Scientist: The target is a MarR family DNA-binding transcriptional regulator from Aliiruegeria lutimaris.

Target sequence: MSPERSAFMSLHSLYSRMQGFVEKAKIEPPLSRMERQEIGIFEHPQPLHFIARQVAALRSSGTAIAASLEEKGLAGRRRASRDGEVWLLGLTDAGHNTHEHLIERFSKLFRQEVRLTRAEIVSLASMLSRLDTSAREIALPRIDLKGEAQHGTG

Starting minibinder, 85 residues: SLAELARELPGYRAYEKDGKVVLRIEAESEQEKYEARRLVRELQRENGIEAPDIKGNSFSPVAEIALPREDARRLIEALREEARQ

Backbone model:
């Protein structure tokens, strides 16, 4: 098997196993796969129109995901500026605590499944981040509530 | 005192309320607040400190956690040790 095919098959297997464990986790309130993904990758308020790209959903709209999280009390929205047309999605305190539980559970399961040292996991994360592309770039701008992106100088 | 110890940590305040100590995270940006929340959770886990919910949404300038006095002392001391790096 070529190294390219071997790498792809290994990533696919790991992803499939991790998704199976994540979907079996009980959370209150119950969350869909897309909702868990959005909560799990959250770090700071994001423009509402970036949500679909963040979760790579072909059949879900970011607006529907955001609305469902808001109905569940996990998220809220706010204009980026008074005269702006951009809405930001942010987490409630309950949403942040759900995020923290999801991250801790994911990290524990990941270490159990891959049997790597902490240093090896850091190295793997570095290599995989080099594979990351424009979808993450659009989702990564940290928009200051004053209307300027934190990474606008790139 | 715990308030005195916390005053030496930029971005943190501590005060007593309802028989517990409230540690307040005051960050200048959402990213700083997120990173502070993560550090607090990491230190609680590493030191065996109970982790009640932290209050504060993404748009709030502050986040707060209420702890029994001994847990708060241990957390503040761990934060001080971390800051000395």
């Amino acid at each position: 098997m070529s190294p390219e095919r071997s790498a792809f098959m290994s990533l696919h297997s790991l992803y499939s196993r991790m998704q199976g464990f994540v979907e079996k986790a009980k959370i209150e309130p119950p969350l869909s796969r897309m909702e868990r993904q959005e909560i799990g990758i959250f770090e700071h308020p994001q423009p509402l129109h970036f949500i679909a790209r963040q979760v790579a959903a072909l059949r879900s709209s970011g607006t529907a995901i955001a609305a469902s999280l808001e109905e569940k009390g996990l998220a809220g929205r706010r204009r980026a500026s008074r005269d702006g047309e951009v809405w930001l999605l942010g987490l409630t305190d309950a949403g942040h605590n759900t995020h923290e539980h999801l991250i801790e559970r994911f990290s524990k399961l990941f270490r159990q499944e891959v049997r790597l040292t902490r240093a090896e996991i850091v190295s793997l994360a570095s290599m995989l981040s080099r594979l990351d592309t424009s979808a993450r770039e659009i989702a990564l701008p940290r928009i200051d509530l004053k209307g300027e992106a934190q990474h606008g100088t790139g | 005192s715990l308030a005195e110890l916390a005053r030496e940590l930029p971005g943190y305040r501590a005060y007593e309320k309802d028989g517990k100590v409230v540690l307040r995270i005051e960050a200048e940006s959402e990213q700083e607040k997120y990173e502070a929340r993560r550090l607090v959770r990491e230190l609680q886990r590493e030191n065996g400190i109970e982790a009640p919910d932290i209050k504060g949404n993404s748009f709030s300038p502050v986040a707060e956690i209420a702890l029994p006095r001994e847990d708060a002392r241990r957390l503040i001391e761990a934060l001080r040790e971390e800051a000395r790096q």

How does the binder sit?

Colleague: Its second helix lays E30 against target P45 and L145, and Y34 against target E43 and H99, while R37 and R41 form salt bridges with target E100. In the following loop, D53 and I54 meet target N97, and S58 and F59 rest on the target strand at G90. These structures and all outcomes are computed, not measured, so every binding effect is a prediction.

Scientist: What does Y34K do? The tyrosine also hydrogen-bonds to target H99.

Colleague: The modelled interaction gets much weaker, with no reliable pose. A flexible lysine probably cannot reproduce the ring's broad packing.

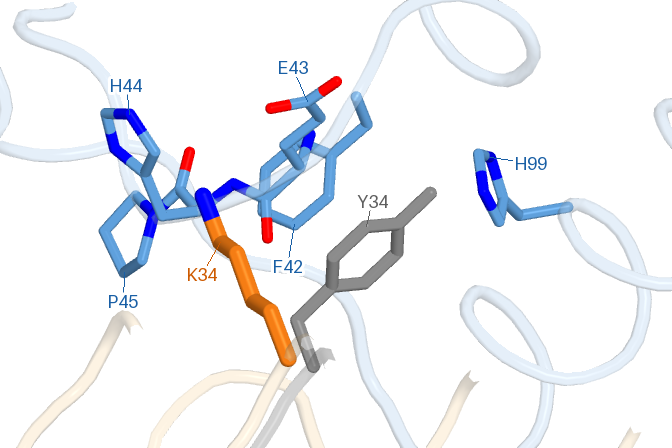
Y34K overlaid on the earlier pose, with the old side chain gray, the new orange, and target residues including E43 and H99 blue. In every panel, a dashed line is a polar contact in that particular model; the text goes by what most predictions agree on, which may be fewer bonds.

Scientist: And Q31E+E32A+R69E? Binder Q31 grazes target E43 and H44, while the others have no lasting contact.

Colleague: The modelled interaction gets stronger, and this becomes the parent sequence for subsequent trials. E31 only brushes target H44, and binder R41 loses a hydrogen bond to target N97. The contacts don't explain the gain, and no single replacement can be credited.

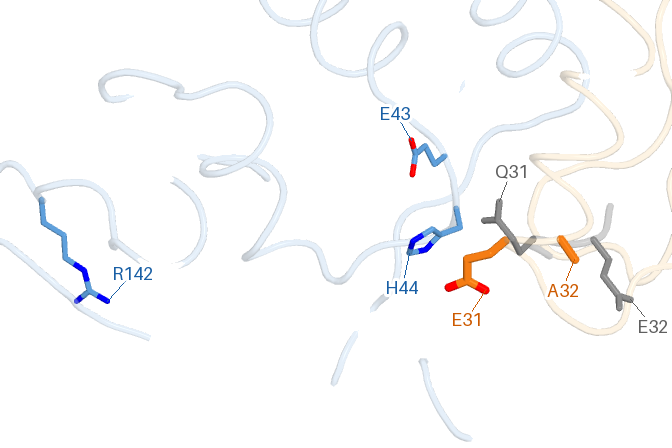
Q31E+E32A with target E43, H44 and R142.

Scientist: What about E35D, at a second-helix position without steady target contact?

Colleague: It weakens the modelled interaction. D35 makes no steady contact either, so aspartate's lower helix propensity may be responsible.

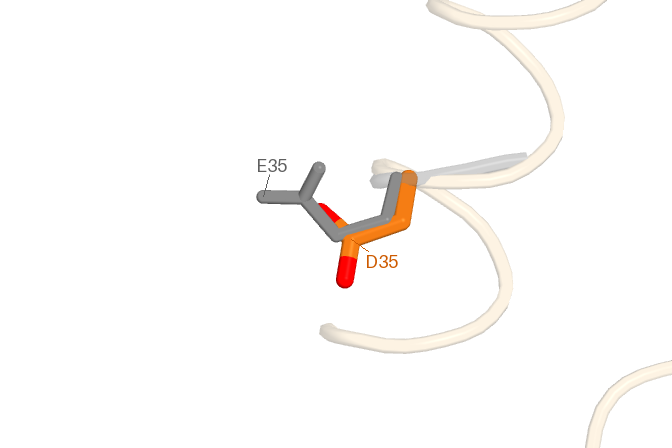
E35D, with no target residue close enough to draw.

Scientist: Take E35D+R38A+S58I. Only S58 engages the target, nestling against its F42, P45, G90 and L91 and hydrogen-bonding to its L91 backbone and H96.

Colleague: The modelled interaction is far weaker, and the binder's placement becomes uncertain. Losing the serine is a plausible cause, though this trial cannot separate the three.

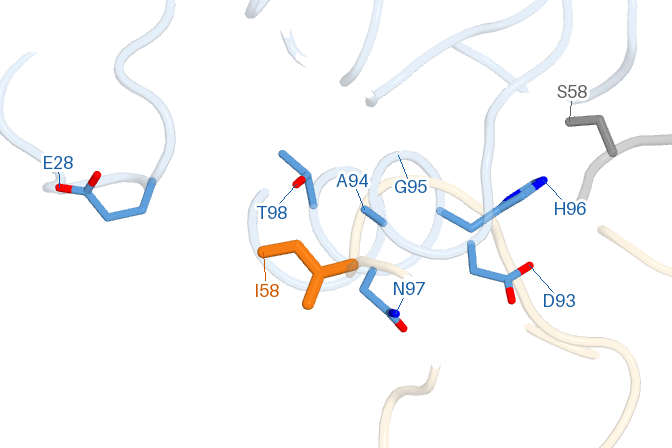
S58I from the triple replacement, overlaid on the earlier pose near target D93, H96 and N97.

Scientist: How about R45L+K55A+N57F? R45 pairs with target E104, K55 skims target D93, and N57 touches target T92 while its backbone bonds to that same D93.

Colleague: A much weaker modelled interaction results, without a dependable pose. The lost salt bridge or added loop bulk could contribute.

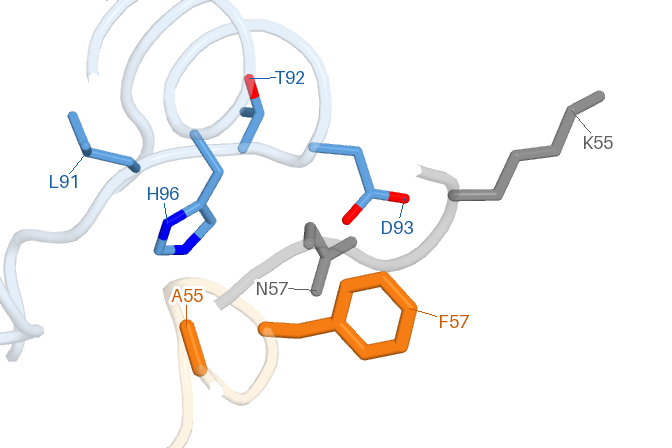
K55A+N57F with target L91, T92, D93 and H96.

Scientist: And S58I alone, replacing the serine bonded to target L91 and H96?

Colleague: That suffices to make the modelled interaction far weaker. No convincing pose emerges. Isoleucine lacks the hydroxyl, and its branching probably crowds a snug site.

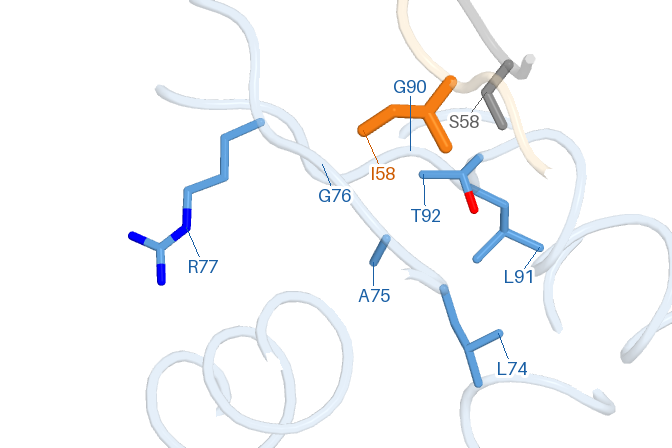
S58I overlaid on the earlier pose near target G90, L91 and T92.

Scientist: What of Y34H+R41Y+G56W? Y34 contacts target E43 and H99, R41 pairs with target E100, and G56's backbone bonds to target D93.

Colleague: The modelled interaction weakens sharply, leaving no trustworthy placement. A smaller ring, a missing charge or a bulky residue in the loop could each be responsible.

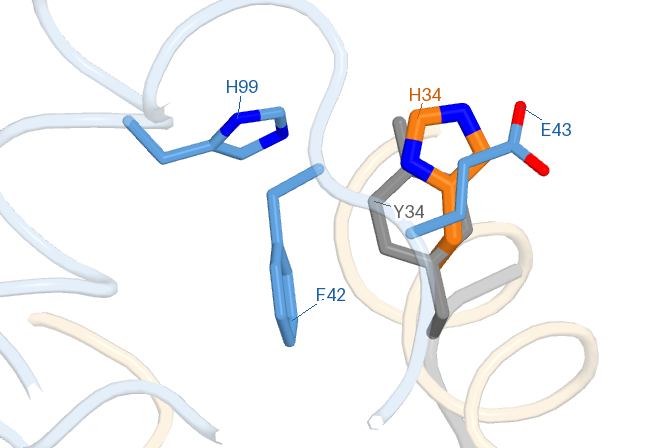
Y34H overlaid on the earlier pose near target F42, E43 and H99.

Scientist: What happens with R37M? The arginine lies against target H96 and forms a salt bridge with target E100.

Colleague: The modelled interaction gets much weaker, and the pose is unresolved. Methionine is long but neutral, suggesting that the positive charge matters here.

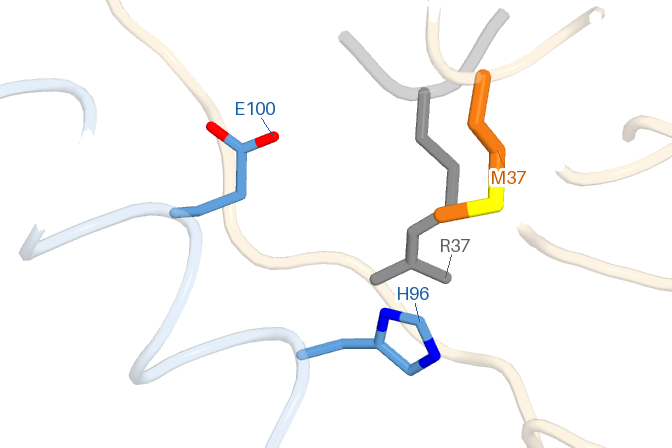
R37M with target H96 and E100.

Scientist: And E82A, in the third helix, where the glutamate has no regular target partner?

Colleague: Here the modelled interaction is weaker. A82 has no partner either. Binder R41 regains its hydrogen bond to target N97, while binder R45 stops packing against target E104. These indirect changes offer no clear explanation.

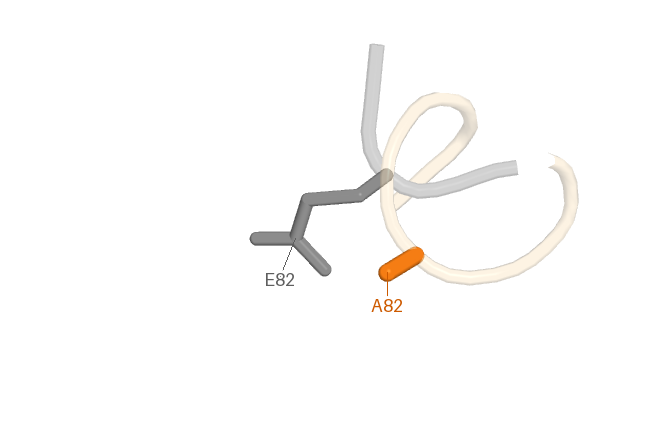
E82A, with no target residue within drawing range.

Scientist: How does I54V fare? In the parent sequence, I54 only grazes target N97 and E100.

Colleague: The modelled interaction becomes far weaker. V54's backbone bonds to target N97, but binder S58 loses its backbone bond to target H96. Perhaps the shorter side chain alters how the loop is supported.

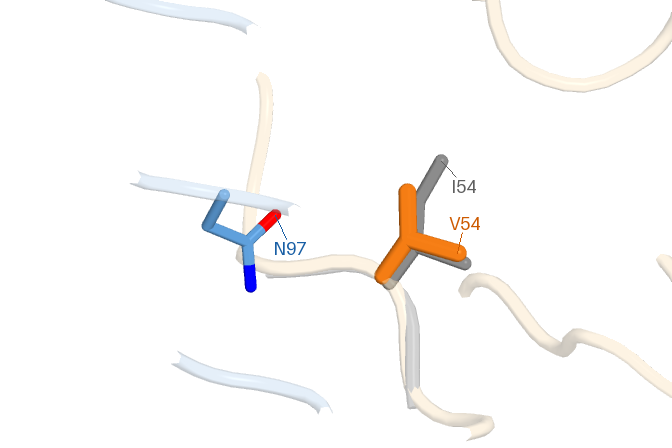
I54V beside target N97, with the old binder overlaid on the new pose.

Scientist: Consider E30N+S58T+F59W. All three original residues touch target P45. S58 also bonds to target L91 and H96, and F59 covers target R77, R78, L88 and G90.

Colleague: Together they greatly weaken the modelled interaction, and no reliable arrangement appears. Enlarging two neighbouring loop residues may overfill the site, though neither is tested alone.

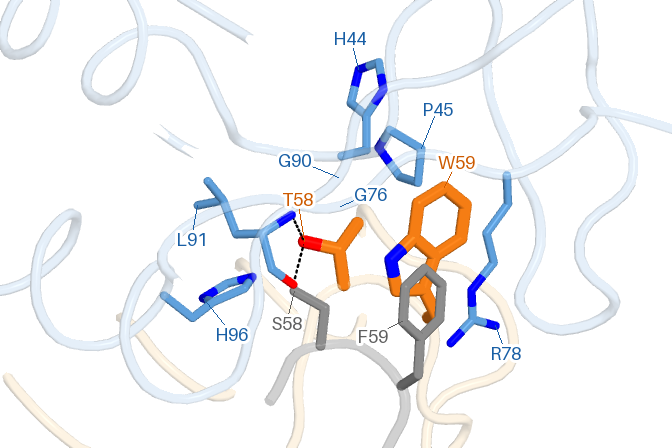
S58T+F59W with target P45, R78, G90, L91 and H96.

Scientist: What about Y34R+R37H+E46K? Y34 meets target E43 and H99, R37 meets target H96 and E100, and E46 pairs with target R118.

Colleague: The modelled interaction is much weaker, with no settled pose. The combination removes the tyrosine ring and probably disrupts both salt bridges, with K46 potentially repelling target R118.

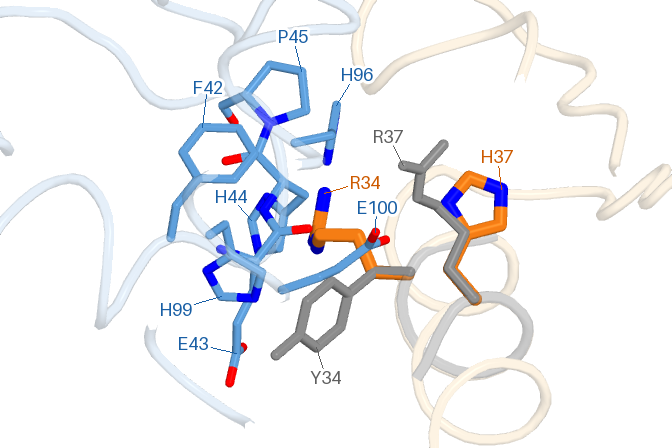
Y34R+R37H overlaid on the earlier pose near target E43, H96, H99 and E100.

Scientist: And N47R+N57E+S58G? N47 has no stable contact, N57 meets target T92 and D93, and S58 bonds to target L91 and H96.

Colleague: This gives a far weaker modelled interaction and an uncertain placement. Glycine removes the serine hydroxyl and may loosen the loop, but the individual effects aren't separated.

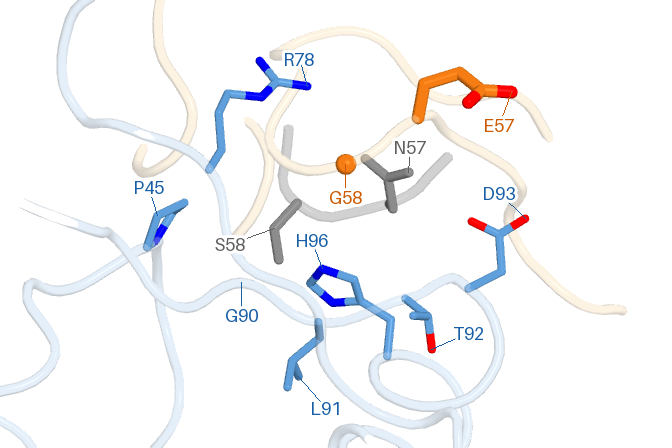
N57E+S58G overlaid on the earlier pose near target L91, T92, D93 and H96.

Scientist: What does F59L do? The ring sits between target P45 and the target surface around R78 and G90.

Colleague: It makes the modelled interaction much weaker, without a credible pose. Leucine is also hydrophobic, so the ring's size and flat shape probably matter.

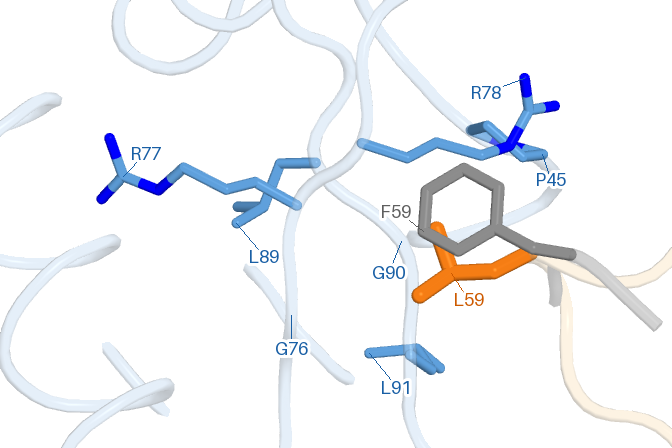
F59L with target P45, R77, R78 and G90.

Scientist: How about D53L? The aspartate touches target N97 and hydrogen-bonds to it.

Colleague: The modelled interaction weakens greatly, and the binder cannot be placed reliably. Leucine's side chain cannot hydrogen-bond, which likely suits this polar patch poorly.

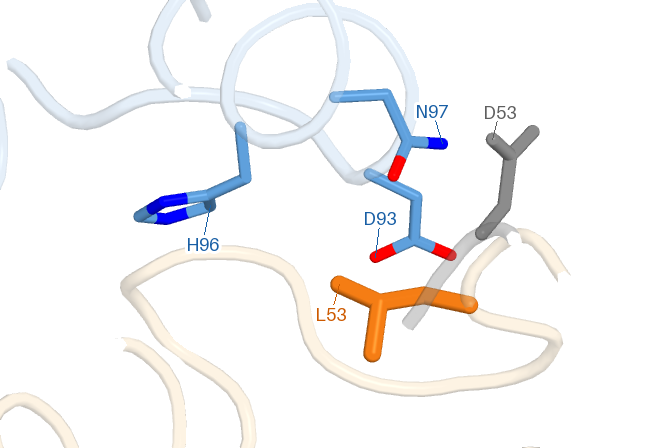
D53L with target D93, H96 and N97.

Scientist: And N57E alone? The asparagine rests against target T92, with its backbone bonded to target D93.

Colleague: The modelled interaction gets much stronger, and this becomes the parent sequence. E57 itself has no steady target contact, but the pose shifts. Binder E30 gains a salt bridge with target R78, E31 packs against target P45, and Y34 trades target H99 for target F42. Binder R45 loses its packing against target E104. The benefit probably comes from this reseating, and it was hidden when N47R and S58G came along.

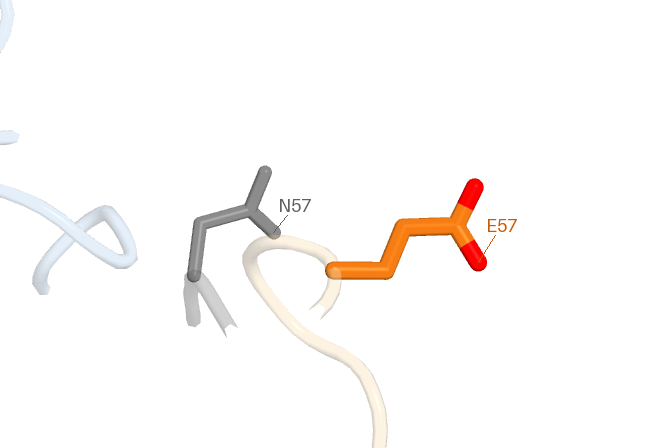
N57E, with the old binder overlaid on the new pose and no target residue close enough to draw.

Scientist: What happens with E30D? The glutamate now touches target P45 and pairs with target R78.

Colleague: The modelled interaction turns far weaker. D30 keeps the proline contact but loses the salt bridge. The pose shifts, returning binder Y34 from target F42 and H44 to target H99. Aspartate has the same charge but apparently too little reach.

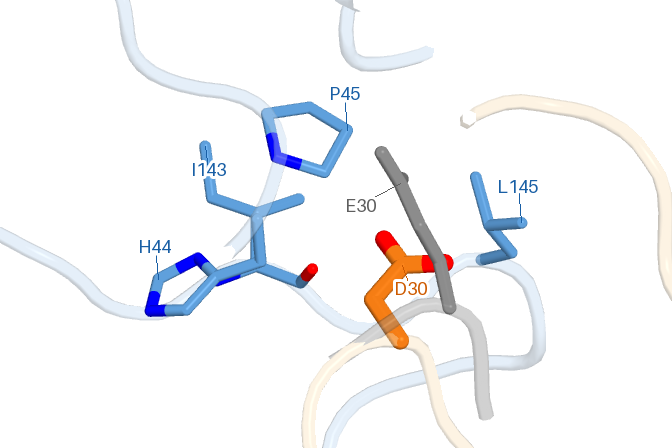
E30D near target H44 and P45, with the old binder overlaid on the new pose.

Scientist: And G56D, where the glycine backbone bonds to target D93?

Colleague: A much weaker modelled interaction follows. D56 keeps that bond and touches target H96, but the pose moves. Binder E31 leaves target P45, and binder Y34 loses target F42 and its bond to the target L91 backbone. This loop position may accommodate side chains poorly.

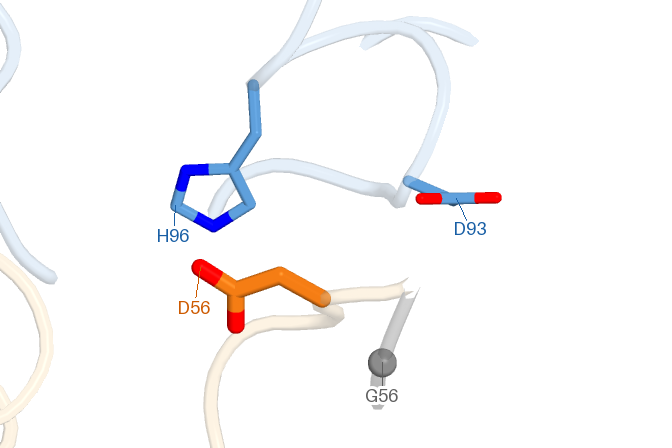
G56D near target D93 and H96, with the old binder overlaid on the new pose.

Scientist: What about I54S? In this parent sequence, I54's backbone bonds to target N97.

Colleague: The modelled interaction gets far weaker, with no dependable pose. Serine could make the same backbone bond, so, as with valine, the loss may reflect isoleucine's role in bracing the loop.

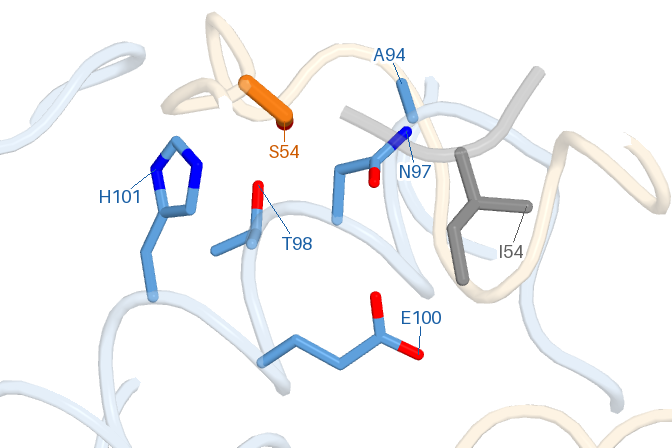
I54S overlaid on the earlier pose near target N97, E100 and H101.

Scientist: Which design is best overall?

Colleague: The one carrying Q31E+E32A+N57E+R69E, with a confidently predicted interface and a much stronger modelled interaction than at the start.

Final sequence: SLAELARELPGYRAYEKDGKVVLRIEAESEEAKYEARRLVRELQRENGIEAPDIKGESFSPVAEIALPEEDARRLIEALREEARQ

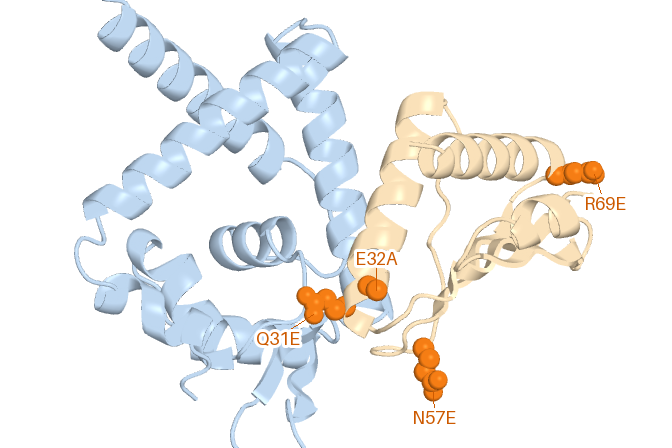
The final complex, with the target pale blue, the binder pale orange and changed side chains as orange spheres.

Scientist: So what does this target want from a binder?

Colleague: Along the binder's helix, the predictions favor a glutamate at 30 long enough to reach target R78, and a tyrosine at 34 that covers the target's F42 to P45 loop and bonds to its L91 backbone. Arginines at 37 and 41 pair with target E100, and E46 with target R118, though of those three only R37 is tested alone.

In the binder's loop, they favor a polar D53 by target N97 and H101, isoleucine at 54, glycine at 56 and glutamate at 57. The small S58 ends up against target T92, bonded to the target D93 backbone, while the aromatic F59 covers the target strands around R78 and G90. They disfavor shortening 30 or 54, neutralizing 37, making 53 hydrophobic, adding bulk at 56 or 58, and removing the rings at 34 or 59.